Mutations in a nanobody designed against a fish galectin

The starting design was a 114-residue nanobody that sat against several strands and adjoining loops of a galectin from Percomorphaceae. All complexes described here were modelled, and the binding outcomes drawn from them are predictions, not measurements. Residues are numbered sequentially along each chain, not by an antibody scheme.

Target sequence: MGTVKNMFFSVGQTLTVVGVAKPDATNFEVNIGPNEQDIILHFNPRFNAHGDENAVVCNSFEGGSWCEEVRPDGFPFQQGEEFKIAIEFTPAEFIVSLTDGSTFSFPNRTGAETCSVIRFNGEVNIRSVEIK

Starting design: DVQLQESGGGLVQAGGSLRLSCAASGSISSLFLMGWWRQAPGKEREFVARIMSSGNTRLADSVKGRFTISIDSAENTLALQMNRLKPEDTAVYYCFAFLDRVYWGQGTQVTVSS

A model of the two together, with the target as the first chain:
């Protein structure tokens, strides 16, 4: 089950999400895109899903197809626990910070400057969403 | 911005204890998340511990049972109590805080001699 949310998110801003993965969560997603069909950042922590165990998987979805996966090291998520994710939108990349203080980047493959779609999917309860 | 300053590092014999502190500029809020990473010579940084405003803590497996993390909101400080220290705990210890982004301290050296 997922939650769909539409917001404007532009270069120079940071999206901050606080939520709780459900106790039996298999995975959840944060999807950011310029429209309802395209995703420029798919951020997918997987507890146990798609053949992965405790892995963060990131990708983009362009023209009806998934692109090259990026799999940062580490998995600072726990079922049933609160998490915080910050995503800084830059011209070249998304800079993602996680609950253990770790940071990684995902390329801004299309060079998009504004996104109007932010969606949350999977077994997660979202407590707050802020863009500043 | 948040500025962080670590203190309490030093030289200690194996089996000994140290208490690290991290002072923060500005007020610690109920949503403030803080913690510690460390970096040994020639190694990548590794997670040590973090504490959430709820009081929920998590420690790396390598330090569970030996280290304790705590926050003193009145003093606006984070502490790491390190007991039964081993030579492999030798590292620079970095405090972090996560607000809108992650802020890091400058680090404090801990050296554990055999």
């Amino acid at each position: 089950m997922g939650t769909v949310k539409n917001m404007f998110f532009s270069v120079g801003q940071t999206l901050t999400v606080v939520g709780v993965a459900k106790p039996d969560a298999t995975n959840f997603e944060v999807n950011i895109g310029p429209n309802e069909q395209d995703i420029i950042l798919h951020f997918n922590p997987r507890f146990n899903a798609h053949g992965d165990e405790n892995a963060v998987v990131c990708n983009s979805f362009e023209g009806g197809s998934w692109c090259e996966e990026v799999r940062p090291d580490g998995f600072p998520f726990q079922q049933g626990e609160e998490f915080k994710i910050a995503i800084e939108f830059t011209p070249a990349e998304f800079i993602v910070s996680l609950t253990d203080g770790s940071t990684f980047s995902f390329p801004n493959r299309t060079g998009a400057e504004t996104c109007s779609v932010i969606r949350f999917n999977g077994e997660v309860n979202i407590r707050s969403v802020e863009i500043k | 911005d948040v500025q962080l300053q670590e203190s309490g590092g030093g030289l200690v014999q194996a089996g000994g204890s140290l208490r690290l502190s991290c002072a923060a500029s500005g007020s610690i809020s109920s949503l403030f998340l803080m913690g510690w990473w460390r970096q040994a010579p020639g190694k990548e940084r590794e997670f040590v511990a973090r504490i959430m405003s709820s009081g929920n803590t998590r420690l790396a497996d390598s330090v569970k049972g030996r280290f304790t993390i705590s926050i003193d909101s009145a003093e606006n400080t984070l502490a790491l109590q390190m007991n039964r220290l081993k030579p492999e705990d030798t590292a620079v210890y970095y405090c972090f805080a996560f607000l809108d982004r992650v802020y890091w301290g400058q680090g404090t050296q801990v050296t554990v001699s055999s």

In the binder's CDR3 loop, Phe98 lay against target Lys84, Ala86, Ser97, Leu98 and Thr99, and the backbones of binder Phe98 and Leu99 hydrogen-bonded to Lys84. Binder Leu33, Trp37, Phe47, Phe96 and Val102 gathered around the target stretch from Thr99 to Ser102. From CDR2, Arg50 formed a salt bridge with target Glu81, Met52 touched target Glu82, and Arg58 hydrogen-bonded to target Gln78. This design was the first baseline.

With R50Y, D100H and V102N swapped in, the nanobody ended up a far weaker predicted binder. It could not be placed reliably, so its new contacts were unknown. Tyrosine lacks the charge that paired Arg50 with target Glu81, one plausible cost among the three mutations.

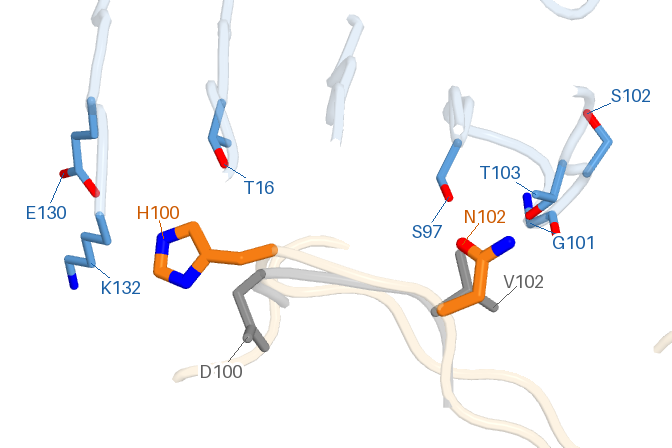
V102N and D100H are overlaid on the earlier pose near target Thr16, Ser97 and Gly101, with old side chains gray, new ones orange and target residues blue. Dashes in these pictures mark polar contacts in a single prediction; only those that persist from model to model count as bonds in the text.

The candidate carrying R58M, L99S and D100N was predicted to underperform the baseline by a wide margin. Binder Met58 still touched target Gln78 but lost the hydrogen bond, while Ser99 kept the backbone bond to target Lys84 with a much smaller side chain. New contacts with target Val18 and Thr99 apparently did not compensate.

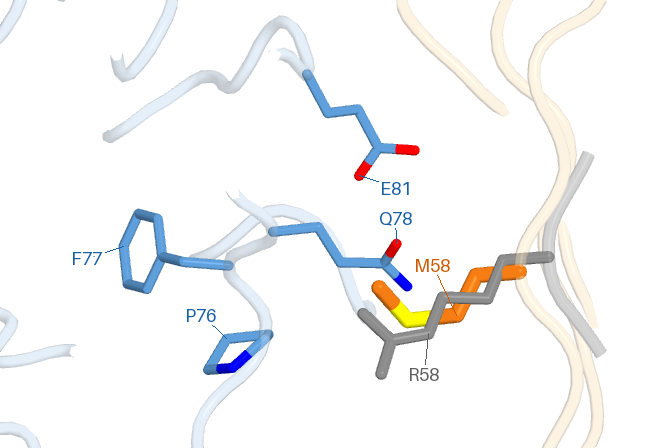
R58M is shown with target Pro76, Phe77, Gln78 and Glu81.

When L31F, L33F and D100E were examined, computed binding was greatly diminished, and no dependable pose emerged. Binder Leu31 had made no lasting contact, but Leu33 had rested on target Thr99, where a larger, rigid ring may have been hard to accommodate.

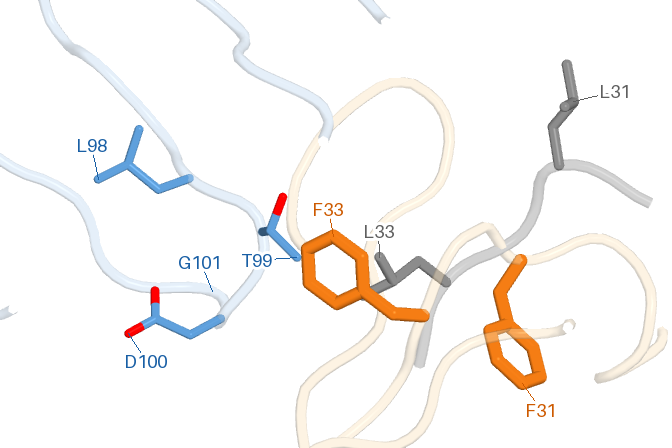
L33F and L31F are shown beside target Leu98 to Gly101.

The binder with L33Y, R50P and F98Y was expected to bind far less avidly than the baseline. Its placement was uncertain. Proline removed the charge facing target Glu81 and could have distorted the binder's backbone, while both tyrosines added bulk near target Thr99.

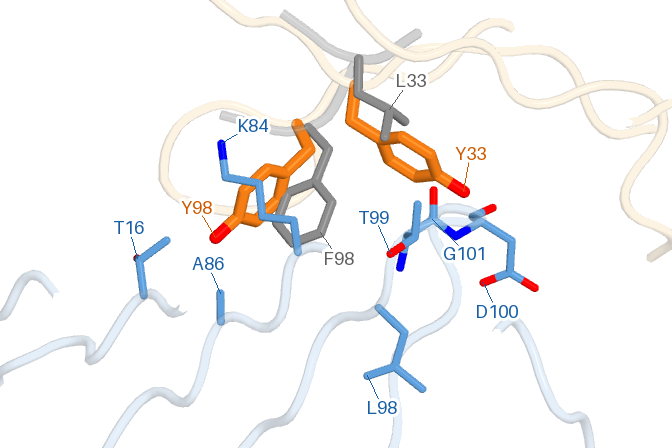
F98Y and L33Y are overlaid on the earlier pose near target Lys84, Ala86 and Thr99.

Following R58K, F96S and F98V, the nanobody was predicted to bind much less tightly, with no well-defined position on the target. The aromatic rings of binder Phe96 and Phe98 had covered much of the site, and serine and valine were probably too small to replace them.

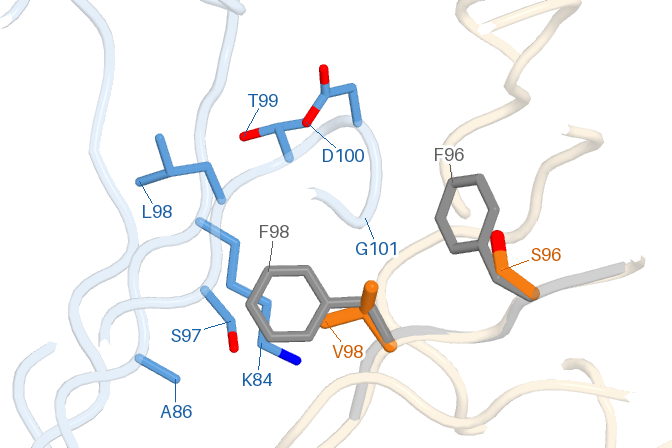
F98V and F96S are overlaid on the earlier pose near target Lys84 and Ser97 to Gly101.

Swapping in F98V and L99G gave a far weaker predicted binder, again without a trustworthy pose. Valine offers less surface to the target strands than phenylalanine, and glycine may have loosened the binder backbone that had bonded to target Lys84.

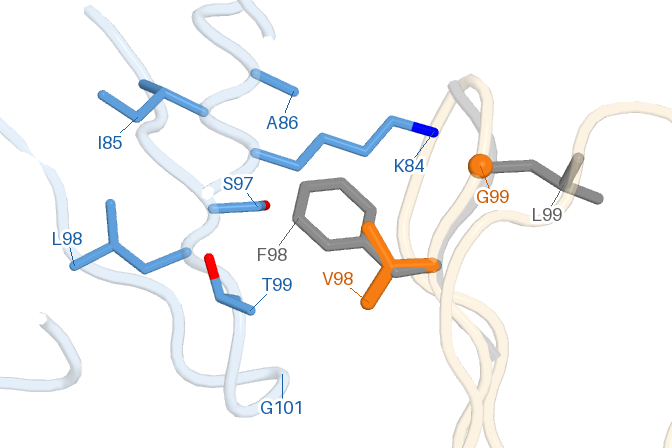
F98V and L99G are overlaid on the earlier pose near target Lys84, Ile85 and Ala86.

The pair N56S and R101K outperformed the baseline in predicted binding. Binder Asn56 had only grazed target Glu81, and Ser56, Arg101 and Lys101 made no persistent target contact, so the contacts did not explain the gain. Both mutations were carried into the new baseline.

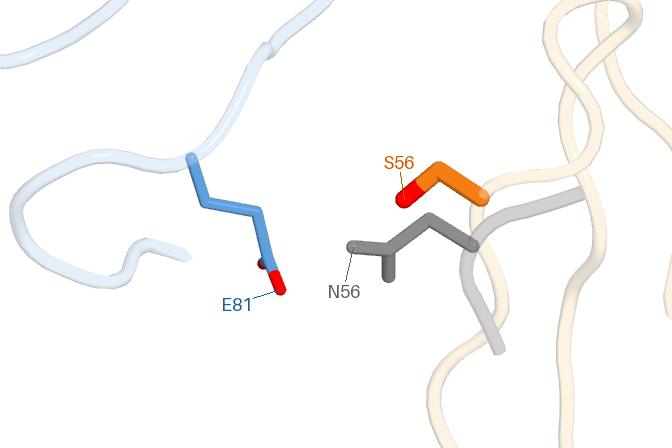
N56S is shown with target Glu81.

Next, I28V, L33S and V102I were examined, and modelled binding was enhanced. Binder Ser33 hydrogen-bonded to the backbone of target Thr99, a residue that leucine had simply leaned on. The larger Ile102 reached target Ser97 as well as Gly101, while position 28 stayed out of contact. Binder Phe32 gained contacts with target Phe83 and Thr99, and binder Trp37 with Gly101, although Phe98 lost its backbone bond to target Lys84. A closer fit around the target loop may explain the gain, and all three mutations joined the baseline.

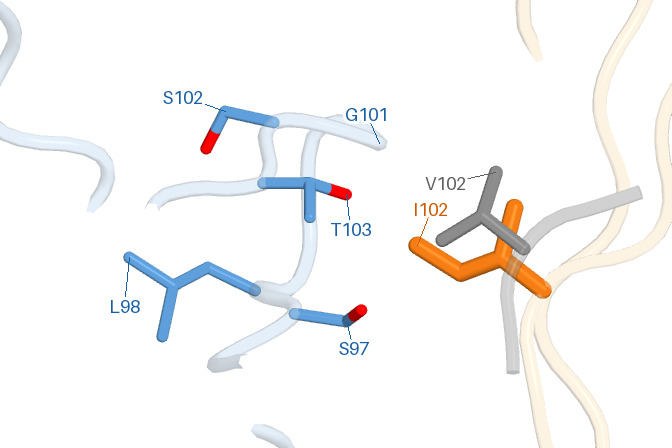
V102I is shown with target Ser97, Gly101 and their neighbours.

The candidate with F98I and D100E was expected to bind far less avidly than this baseline, and its pose was unresolved. Binder Asp100 had only brushed target Thr16 and Lys84, so losing the broad Phe98 ring seemed the likelier cause, though the two mutations were not separated.

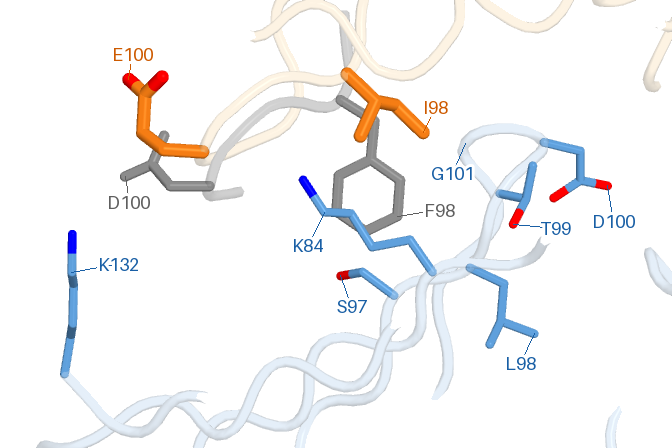
F98I and D100E are shown with target Lys84, Ser97 to Gly101 and Lys132.

After F98R, L99Y and I102T, the nanobody was predicted to hold the target much less tightly. No convincing complex formed in the model. Arginine would have brought a positive charge near target Lys84, and threonine offers less nonpolar surface than the isoleucine that had reached target Ser97.

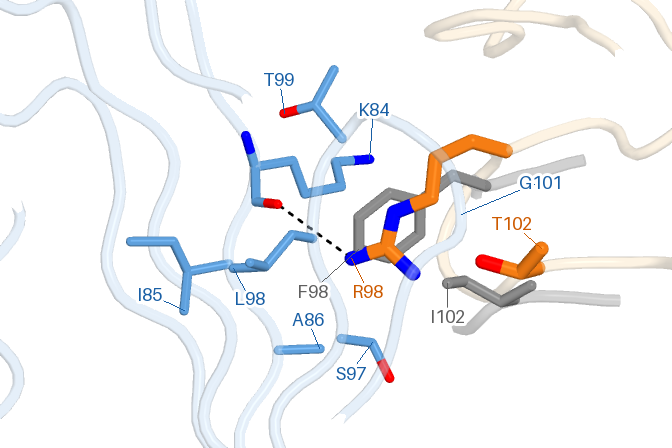
F98R and I102T are shown with target Lys84, Ala86, Ser97 and Gly101.

With S30R and S56A swapped in, predicted binding ended up about level with the baseline. Binder Arg30 formed a salt bridge with target Glu130 but also approached the like-charged Lys132. Ala56 gave up a hydrogen bond to target Glu81 that binder Ser56 had by then acquired. These effects may have cancelled, and neither mutation was kept.

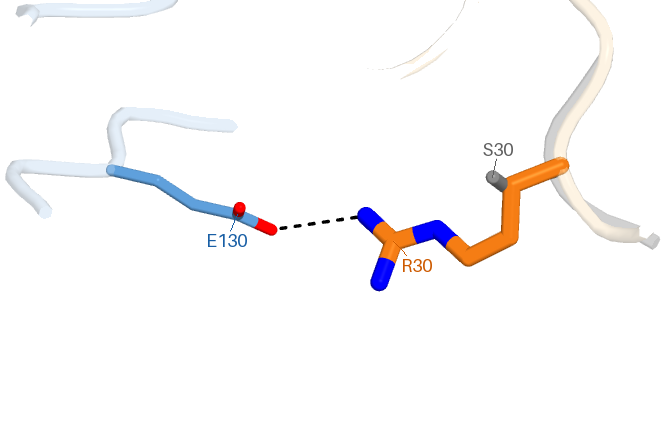
S30R is shown with target Glu130.

The set S33K, F96K and D100P fell far short of the baseline in computed binding and yielded no reliable pose. Long, charged lysines probably could not reproduce the short bond from binder Ser33 to target Thr99, or the fit of Phe96 against target Asp100 and Gly101. Proline may also have reshaped CDR3.

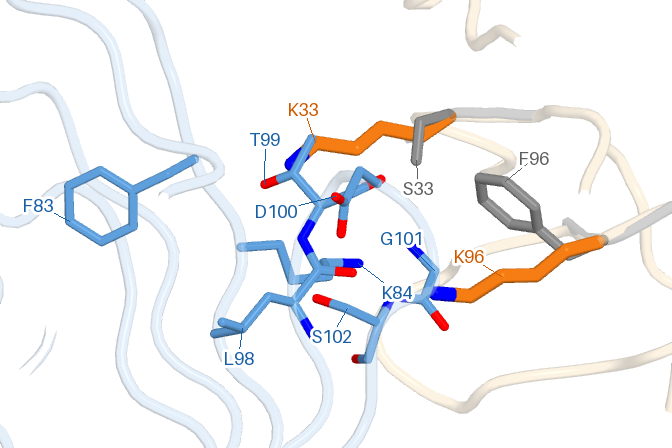
F96K and S33K are overlaid on the earlier pose near target Thr99, Asp100 and Gly101.

When M52L, S53N and L99H were examined, predicted binding was enhanced. Binder His99 kept the backbone bond to target Lys84 and added a side-chain hydrogen bond to it, which leucine cannot make. Leu52 settled against target Glu81, whereas methionine had touched Glu82 and Thr99, and binder Asn53 lightly met Glu82. All three mutations were carried forward.

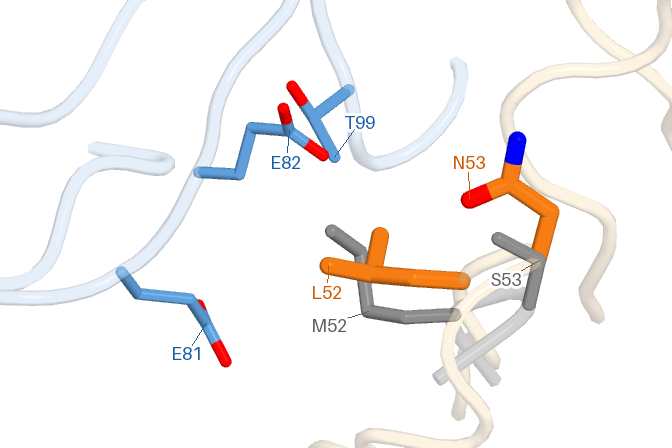
M52L and S53N are shown with target Glu81, Glu82 and Thr99.

The binder with F32Y, S33G and F98Y was expected to bind much less avidly than the updated baseline. Its Tyr32 hydrogen-bonded to target Glu82, and its Tyr98 to the backbone of target Lys84, Ala86 and Ser97. However, binder Gly33 lost the bond to target Thr99, His99 lost its side-chain bond to target Lys84, and Arg50 left target Asp100. The added hydrogen bonds apparently did not repay the disturbance.

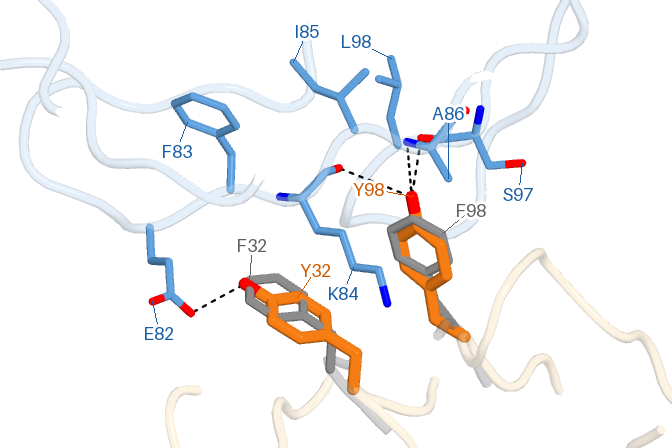
F98Y and F32Y are shown with target Glu82 to Ala86, Ser97 and Leu98.

Following L52F and H99L, the nanobody was predicted to bind far less tightly. Binder Phe52 touched target Thr99 as well as Glu81, while Leu99 retained only the backbone bond to target Lys84. This was consistent with a useful role for the histidine side chain, although extra bulk at position 52 could also have been responsible.

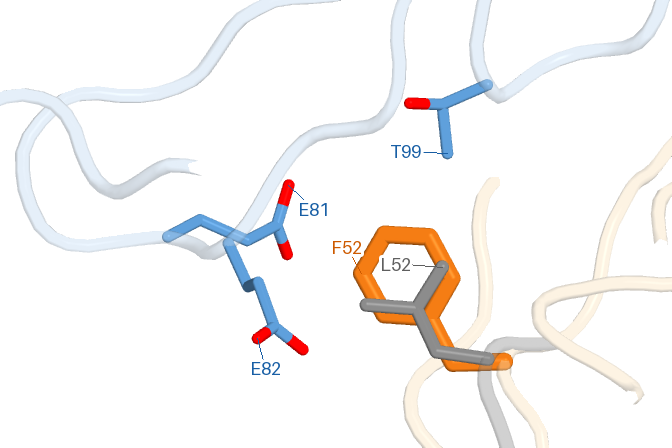
L52F is shown with target Glu81, Glu82 and Thr99.

Swapping in F32Y, L52F and N53G left a much weaker predicted binder. Its Tyr32 bonded to target Glu82 but no longer touched Phe83, and its Phe52 moved from target Glu81 to Thr99. Binder Trp37 lost target Gly101, and the His99 side chain released target Lys84. That bond disappeared in both candidates containing F32Y, suggesting that the added hydroxyl disturbed its surroundings.

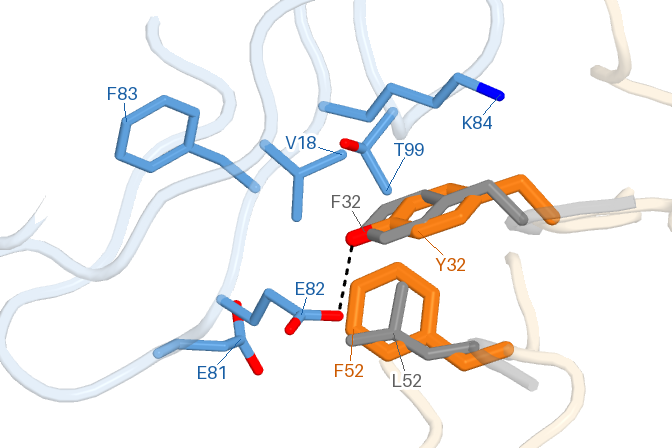
F32Y and L52F are shown with target Glu81 to Lys84 and Thr99.

The candidate carrying S33N, R50G and F96L was computed to underperform the baseline heavily and could not be positioned with confidence. Glycine removed the side chain that had paired with target Glu81 and rested on target Asp100, and the other mutations probably altered the fit around target Thr99 to Gly101.

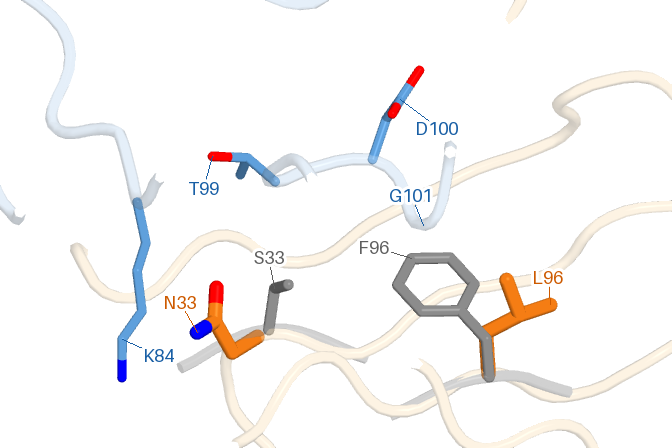
S33N and F96L are overlaid on the earlier pose near target Lys84 and Thr99 to Gly101.

The best design overall combined I28V, L33S, M52L, S53N, N56S, L99H, R101K and V102I. It was predicted to bind far better than the starting design, and its interface was modelled with confidence.

Final design: DVQLQESGGGLVQAGGSLRLSCAASGSVSSLFSMGWWRQAPGKEREFVARILNSGSTRLADSVKGRFTISIDSAENTLALQMNRLKPEDTAVYYCFAFHDKIYWGQGTQVTVSS

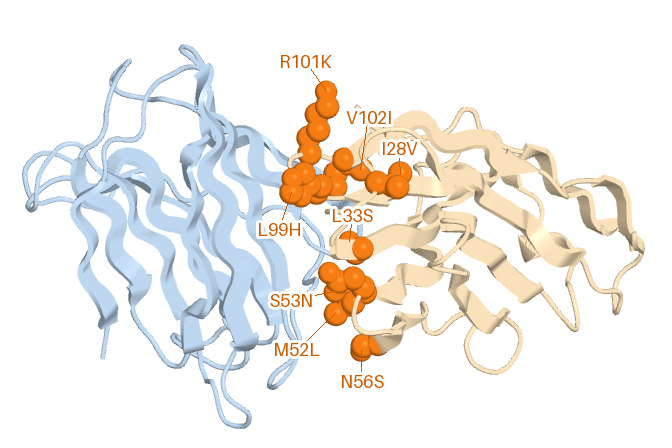
The final complex is shown with the target pale blue, the binder pale orange and side chains that differ from the start as orange spheres.

The predictions favored a binder with phenylalanine at 98, spanning target Lys84, Ala86 and Ser97 to Thr99, supported by the aromatic binder residues Phe32, Trp37, Phe47 and Phe96 and by isoleucine at 102. Around these they favored specific polar partners: a small hydroxyl at 33 for the target Thr99 backbone, histidine at 99 for target Lys84, and arginine at 50, accompanied by Leu52 and Ser56, for target Glu81. Every candidate that replaced binder Arg50, Phe96 or Phe98 fared far worse, as did those with tyrosine at 32, a bulky residue at 33 or phenylalanine at 52. Because mutations always came in groups, these preferences remained inferences, but the predictions argued against adding bulk or hydrogen bonds at the expense of contacts already in place.